# Reading a nanobody's interface with ribonuclease P protein

The starting design is a 123-residue nanobody directed at the protein component of ribonuclease P from Actinomycetes. All structures and binding outcomes here are computer predictions rather than measurements.

Target: MLPAAHRLTDSDAFRLTVRSGRRAGTRLLVVHLLVEESADQQPAQVGFTVSKAVGNAVVRNRVKRRLRHLTREHLSTLEELPGRVTMVVRALPASATATSAELGNDLQHSLGRLLGARVPA

Starting nanobody: EVQLLESGGGEVQPGGSLRLSCAASGFTVSEYIMSWYRQAPGKQREWVSVILHGGDTIYAESVKGRFTISRDNAKNTLYLQMSSLRAEDTAVYYCVRPNRSGSSRGGRKALYWGQGTLVTVKP

Predicted starting complex, target first:
Amino acid sequence: MLPAAHRLTDSDAFRLTVRSGRRAGTRLLVVHLLVEESADQQPAQVGFTVSKAVGNAVVRNRVKRRLRHLTREHLSTLEELPGRVTMVVRALPASATATSAELGNDLQHSLGRLLGARVPA
Amino acid sequence: EVQLLESGGGEVQPGGSLRLSCAASGFTVSEYIMSWYRQAPGKQREWVSVILHGGDTIYAESVKGRFTISRDNAKNTLYLQMSSLRAEDTAVYYCVRPNRSGSSRGGRKALYWGQGTLVTVKP
Repeated sequence: MLPAAHRLTDSDAFRLTVRSGRRAGTRLLVVHLLVEESADQQPAQVGFTVSKAVGNAVVRNRVKRRLRHLTREHLSTLEELPGRVTMVVRALPASATATSAELGNDLQHSLGRLLGARVPA
Repeated sequence: EVQLLESGGGEVQPGGSLRLSCAASGFTVSEYIMSWYRQAPGKQREWVSVILHGGDTIYAESVKGRFTISRDNAKNTLYLQMSSLRAEDTAVYYCVRPNRSGSSRGGRKALYWGQGTLVTVKP
């Protein structure tokens, strides 16, 4: 479970992260990461979206839950970034049949590309 | 022991340039996401720029195109090259390193701060 303080709930911030964030993708997912100016030091916030092409609501909810669980392990790394940090993880159609290990590896790979390869396993 | 020592501040005319340095000890600069913050009189501290593990850089909009963050791994030193300076850039500038934890927790970020170096841009 992703702690409530780390859940991205602001729809404007979600949209801005997708449109203006730095991107890194794999066959299974795309990560969007945005660092904004902020006077306050706030917890990093993470949102999730699952493409309609991934499957029906049951499949999409399962993929989203897996990604929330896997992303929890990266929160401390995101907290090393300054400013207001928002991240959106978007699941692609191939994620419907991926294992949790495959999703975790691709998430780690995408974060490594965005942060310069110092993402813990 | 983690130590961060800023230098290079001073007075400069509008449009001028300065290079700030941050000599780091007790850790290796390239192993951390390093940043510069500033605090203008009467204002809250704000981040200015960050250099990521792989060397990619991100800037606050207010300094983009005018400031350049860099590091010299052989000297274990972080730099901020400032150009086209304006009166609103007047502030104390801080070199900042994240404080890593073993457990994930929500809340405020823990940071190591230098003592700061004052930059004054005269009108």

Numbering runs sequentially along each chain, without an antibody scheme. The nanobody's S35, Y37, W47 and V50 surround P82 in a target loop. Beside it, target E80 meets binder I33 and P98 and forms a salt bridge with R100 of CDR3. In CDR2, L52 and H53 engage target L115, while D56 pairs with target R22.

Each round makes replacements in the best design so far, called the template.

## Round 1: P98R and G107R

The flag on P98R with G107R is a large predicted affinity loss. In the template's CDR3, P98 rests on target E80 and G107 grazes target Q42 and P43. The variant cannot be placed reliably, so its contacts cannot explain the loss.

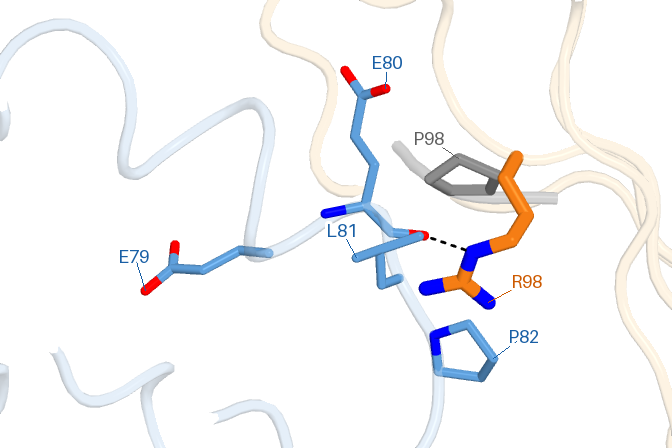
P98R near target E79 to P82, with the old side chain gray, the new one orange and target residues blue. Dashes in these pictures mark polar contacts in a single prediction; the discussion ignores those that don't recur across predictions.

## Round 2: K109V

Consider K109V, which is predicted to leave binding about the same. Valine gives up lysine's hydrogen bonds to the target backbone at L81 and G83 and lies against target E79 and E80. Those bonds seem dispensable, or the new packing compensates. The template keeps lysine.

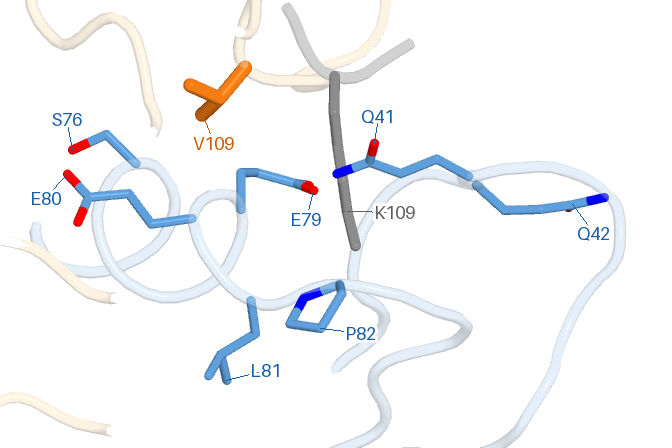
K109V beside target E79, E80 and L81.

## Round 3: D56E and G107P

For D56E with G107P, predicted binding is far lower, and no dependable pose emerges. Glutamate lengthens the side chain that pairs with target R22, while proline restricts the CDR3 backbone. Either could be responsible.

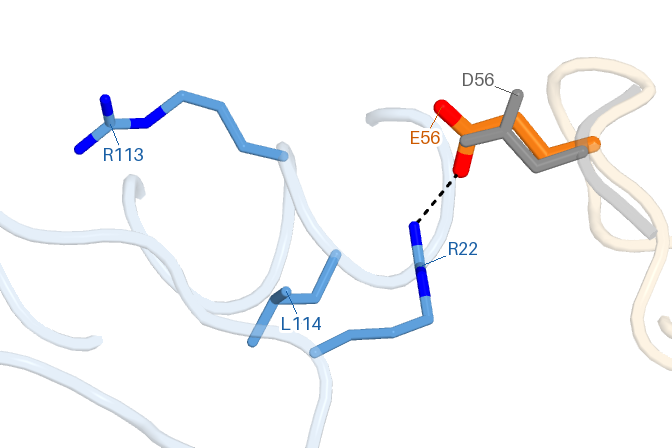
D56E near target R22, R113 and L114.

## Round 4: P98A and S104R

In the modelled complex, P98A with S104R is roughly affinity-neutral. Alanine still contacts target E80. The new arginine forms a salt bridge with target E79 and bonds to the backbone of target Q41 and Q42, but binder R100 loses its bridge to E80. These effects may cancel, and neither replacement is kept.

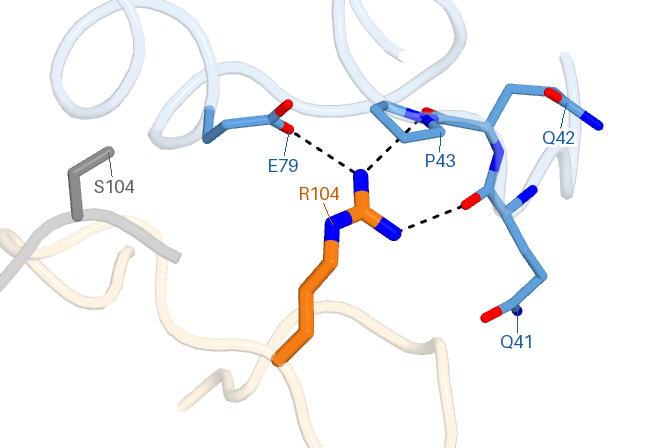
S104R near target Q41, Q42 and E79, with the old binder laid onto the new pose.

## Round 5: H53Y and S103L

H53Y with S103L registers a large predicted affinity gain. Tyrosine preserves histidine's backbone bond to target L115 and its contact with R118, adding packing against L115 and A117 and a hydrogen bond to E80. Its longer, hydroxyl-tipped ring appears to link these target segments. Binder L103 also settles against target S76, where serine had no steady partner. The credit cannot be divided here, and both enter the template.

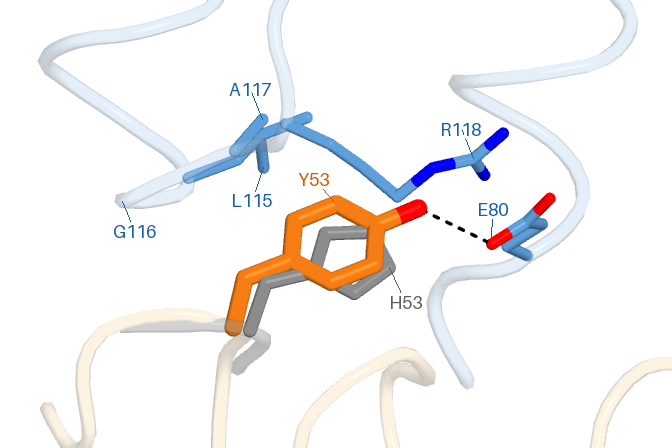
H53Y among target E80, L115, A117 and R118.

## Round 6: V50Y and P98Y

Take V50Y with P98Y, a pair expected to worsen binding greatly. The compact originals sit against target P82 and E80, respectively. Tyrosines may crowd that loop, though the variant yields no trustworthy pose to check.

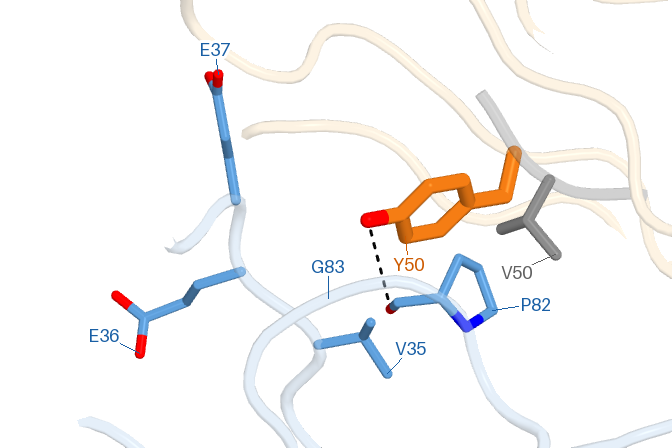
V50Y near target V35, P82 and G83.

## Round 7: G54S

For G54S, computed binding is lower. Glycine makes a backbone hydrogen bond with target G116, whereas serine makes one with L115. The shift suggests that CDR2 benefits from a backbone shape that glycine adopts more easily.

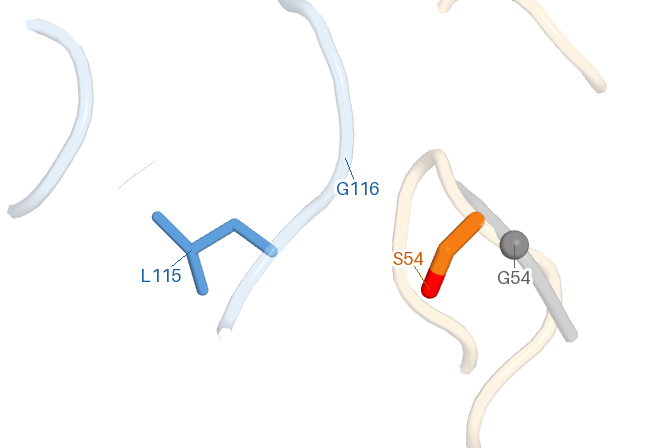
G54S beside target L115 and G116.

## Round 8: P98R and R108H

P98R with R108H is predicted to be an affinity-reducing change. R98 bonds to the target backbone at E80 and L81, while H108 loses a glancing contact with target Q41. Meanwhile, binder R100 loses its salt bridge to E80, and binder I33 leaves L81. The new arginine may displace more useful contacts than it supplies.

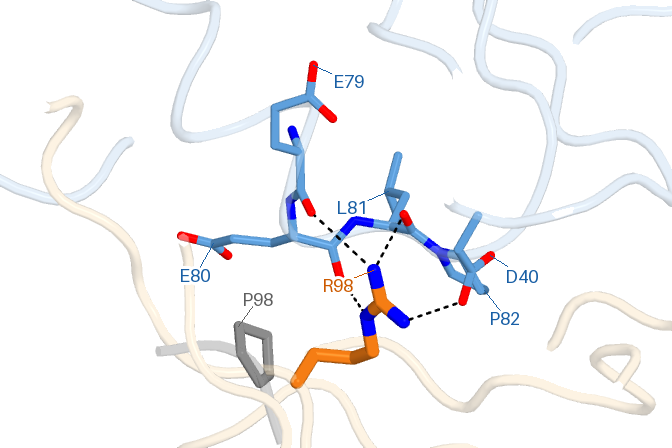
P98R against target E80, L81 and P82.

## Round 9: I33Y and G107R

The prediction flags I33Y with G107R as a large affinity loss. Y33 keeps isoleucine's packing on target E80 and L81 and bonds to the backbone of target L115, but binder Y53 loses its hold on L115. The tyrosines may compete for space. R107 finds no steady partner and could also contribute.

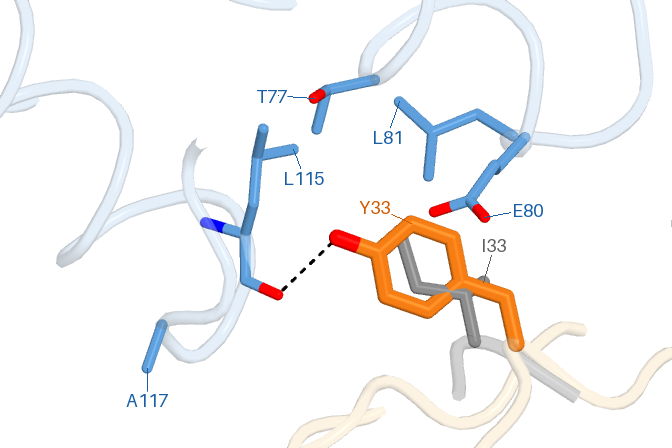
I33Y near target E80, L81 and L115.

## Round 10: Y53Q

Consider Y53Q, which is expected to weaken binding sharply. Glutamine only brushes target L115 to A117, losing tyrosine's packing and its bonds to target E80 and L115. This isolates position 53 as important and suggests that a flexible polar chain cannot stand in for the ring.

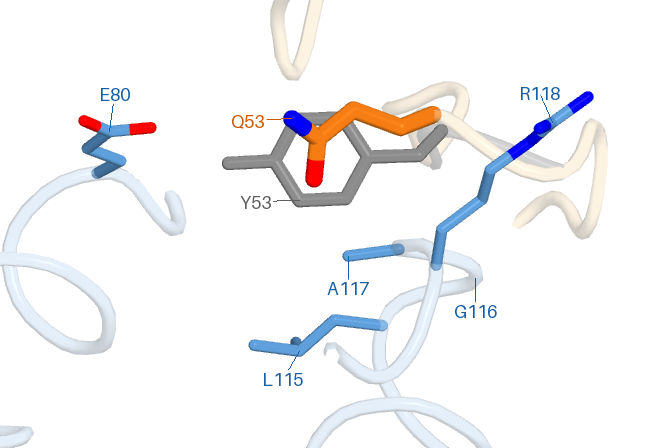
Y53Q near target E80 and L115 to R118.

## Round 11: E31Y and R100Q

With E31Y and R100Q, modelled binding is lower. Y31 gains packing against target V119. Q100 removes a positive charge near target R118 but trades the salt bridge with E80 for a hydrogen bond. The bridge may outweigh that repulsion, although neither replacement is tested alone.

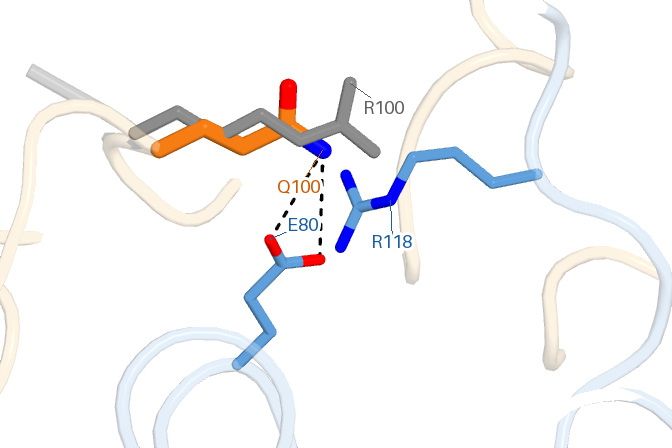
R100Q near target E80 and R118.

## Round 12: S35E and L52Y

S35E with L52Y is computed to be strongly affinity-reducing, with no reliable placement on the target. In the template, S35 skims target P82 and L52 rests on target L115. Charge beside the proline or bulk beside the leucine could spoil the fit.

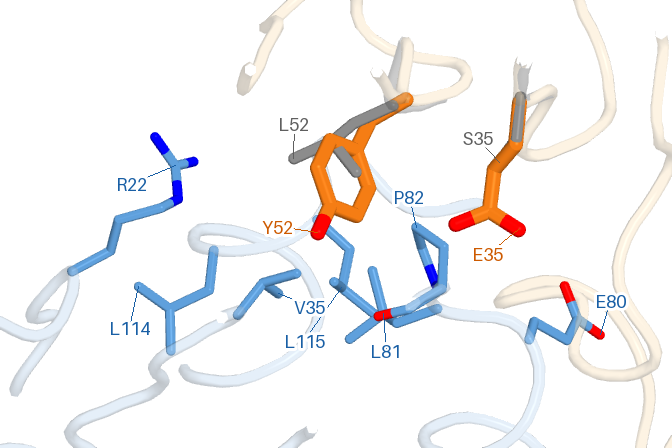
L52Y and S35E near target P82 and L115, with the variant laid onto the earlier design's pose.

## Round 13: V50A and R108V

V50A with R108V registers little predicted change in affinity. Alanine still reaches target P82, and V108, like arginine, only grazes target Q41. Both positions seem to tolerate smaller side chains, but the template stays unchanged.

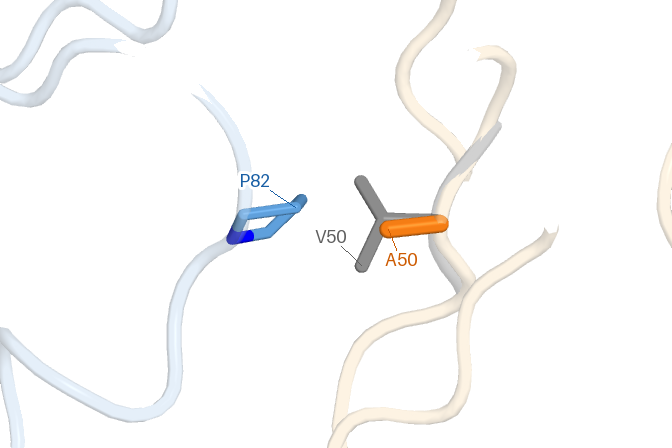
V50A beside target P82.

## Round 14: L111F

Take L111F, which is predicted to improve binding. Leucine has no steady target contact, whereas phenylalanine lightly touches target Q41 and E79 to P82. Binder S35 now packs against P82 and binder Y37 bonds to the backbone of target G83, although binder K109 loses some packing. The ring may help indirectly by settling its neighbours around the loop. F111 joins the template.

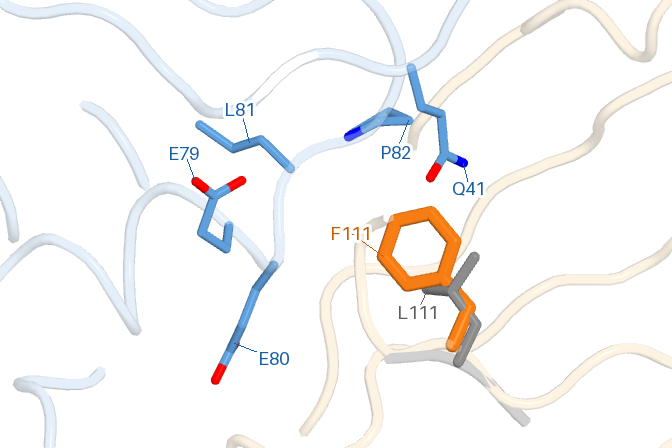
L111F near target Q41 and E79 to P82.

## Round 15: E31D

For E31D, predicted binding is steady. The shorter acid stays peripheral, just brushing target R118. Binder Y37 loses a hydrogen bond to target Q41 at no evident cost. The template retains E31.

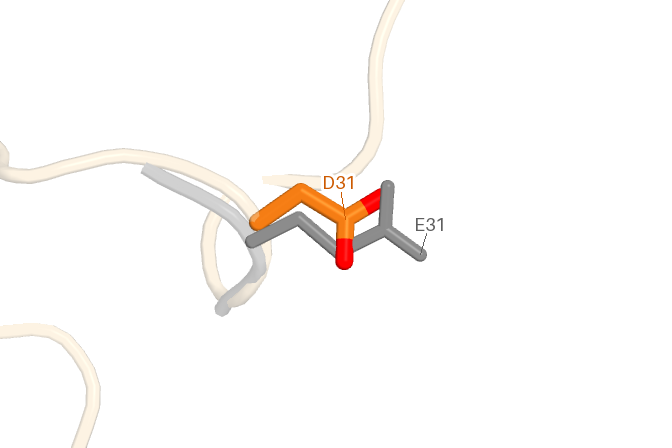
E31D, with no target residue close enough to draw.

## Round 16: G54L and I58V

In the model, G54L with I58V greatly reduces affinity. Leucine exchanges glycine's backbone bond to target G116 for packing, and the shorter valine nearly loses touch with target R22. This fits a preference for glycine at 54, though either replacement may contribute.

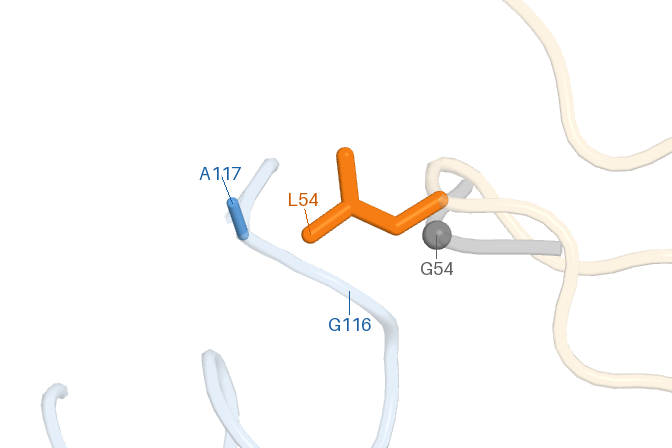
G54L beside target G116 and A117.

## Round 17: Y53W

The flag on Y53W is a predicted affinity loss. Tryptophan keeps the backbone bond to target L115 and packs against target T77, L115 and R118, but lacks the hydrogen bonds that tyrosine now makes to E80 and R118. Aromatic bulk apparently supplies only part of tyrosine's value.

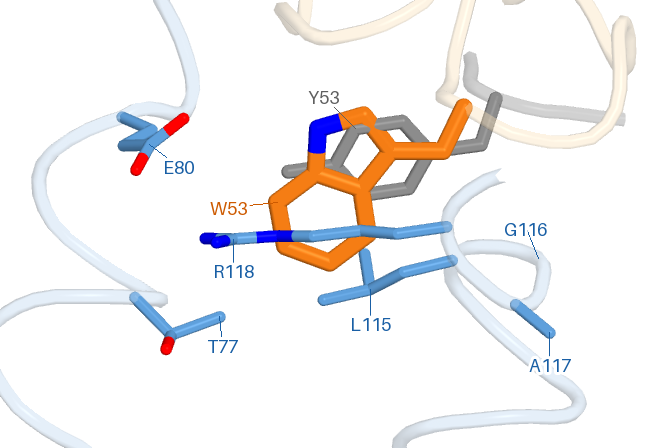
Y53W among target T77, E80, L115 and R118.

## Round 18: E31K

Consider E31K, which is expected to worsen binding. Glutamate has no steady contact, while lysine brings a positive charge to the edge of target R118. Repulsion is plausible, though such a faint contact settles little. Binder Y37 loses its bond to target Q41, but that also happens harmlessly with E31D.

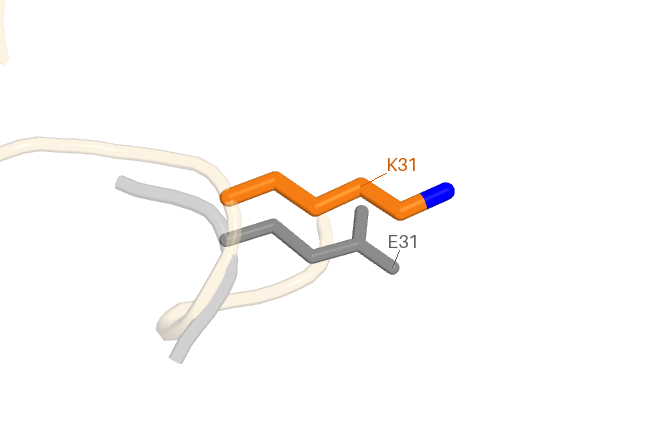
E31K, with no target residue near enough to show.

## The resulting design

The best design comes from round 14 and carries H53Y, S103L and L111F. It is predicted to bind far better than the start, with a confidently modelled interface.

Final nanobody: EVQLLESGGGEVQPGGSLRLSCAASGFTVSEYIMSWYRQAPGKQREWVSVILYGGDTIYAESVKGRFTISRDNAKNTLYLQMSSLRAEDTAVYYCVRPNRSGLSRGGRKAFYWGQGTLVTVKP

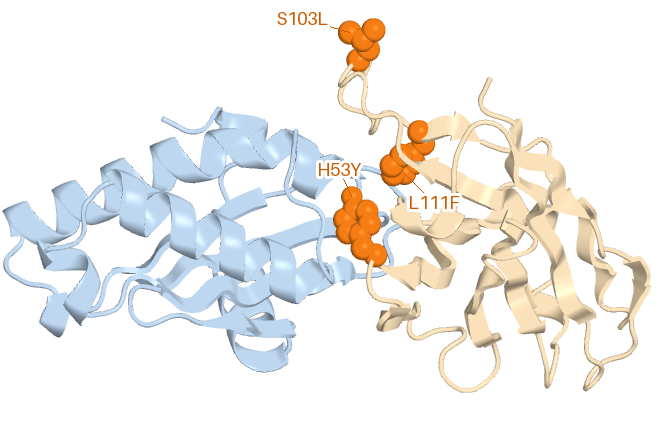
The final complex, with the target pale blue, the binder pale orange and side chains that differ from the start as orange spheres.

## What this target wants

The predictions favor a binder that cups the target's E80 to G83 segment while holding L115 to R118. At binder position 53 they favor tyrosine, which reaches both, over glutamine or tryptophan. They also favor glycine at 54 and phenylalanine at 111. Leucine at 103 and arginine at 100 look useful, though neither is isolated.

Binder S35, Y37, W47 and V50 give target P82 an uncharged, partly aromatic cradle, and binder D56 and I58 offer target R22 an opposite charge and a packing surface. Compact side chains appear to suit binder positions 50 and 98.

The predictions disfavor lysine at binder position 31. From paired replacements only, they also caution against added bulk at 33, 50, 52 or 98, charge at 35, and replacing G107. New contacts tend to bring no predicted benefit when they cost the existing hold on target E80 or L115.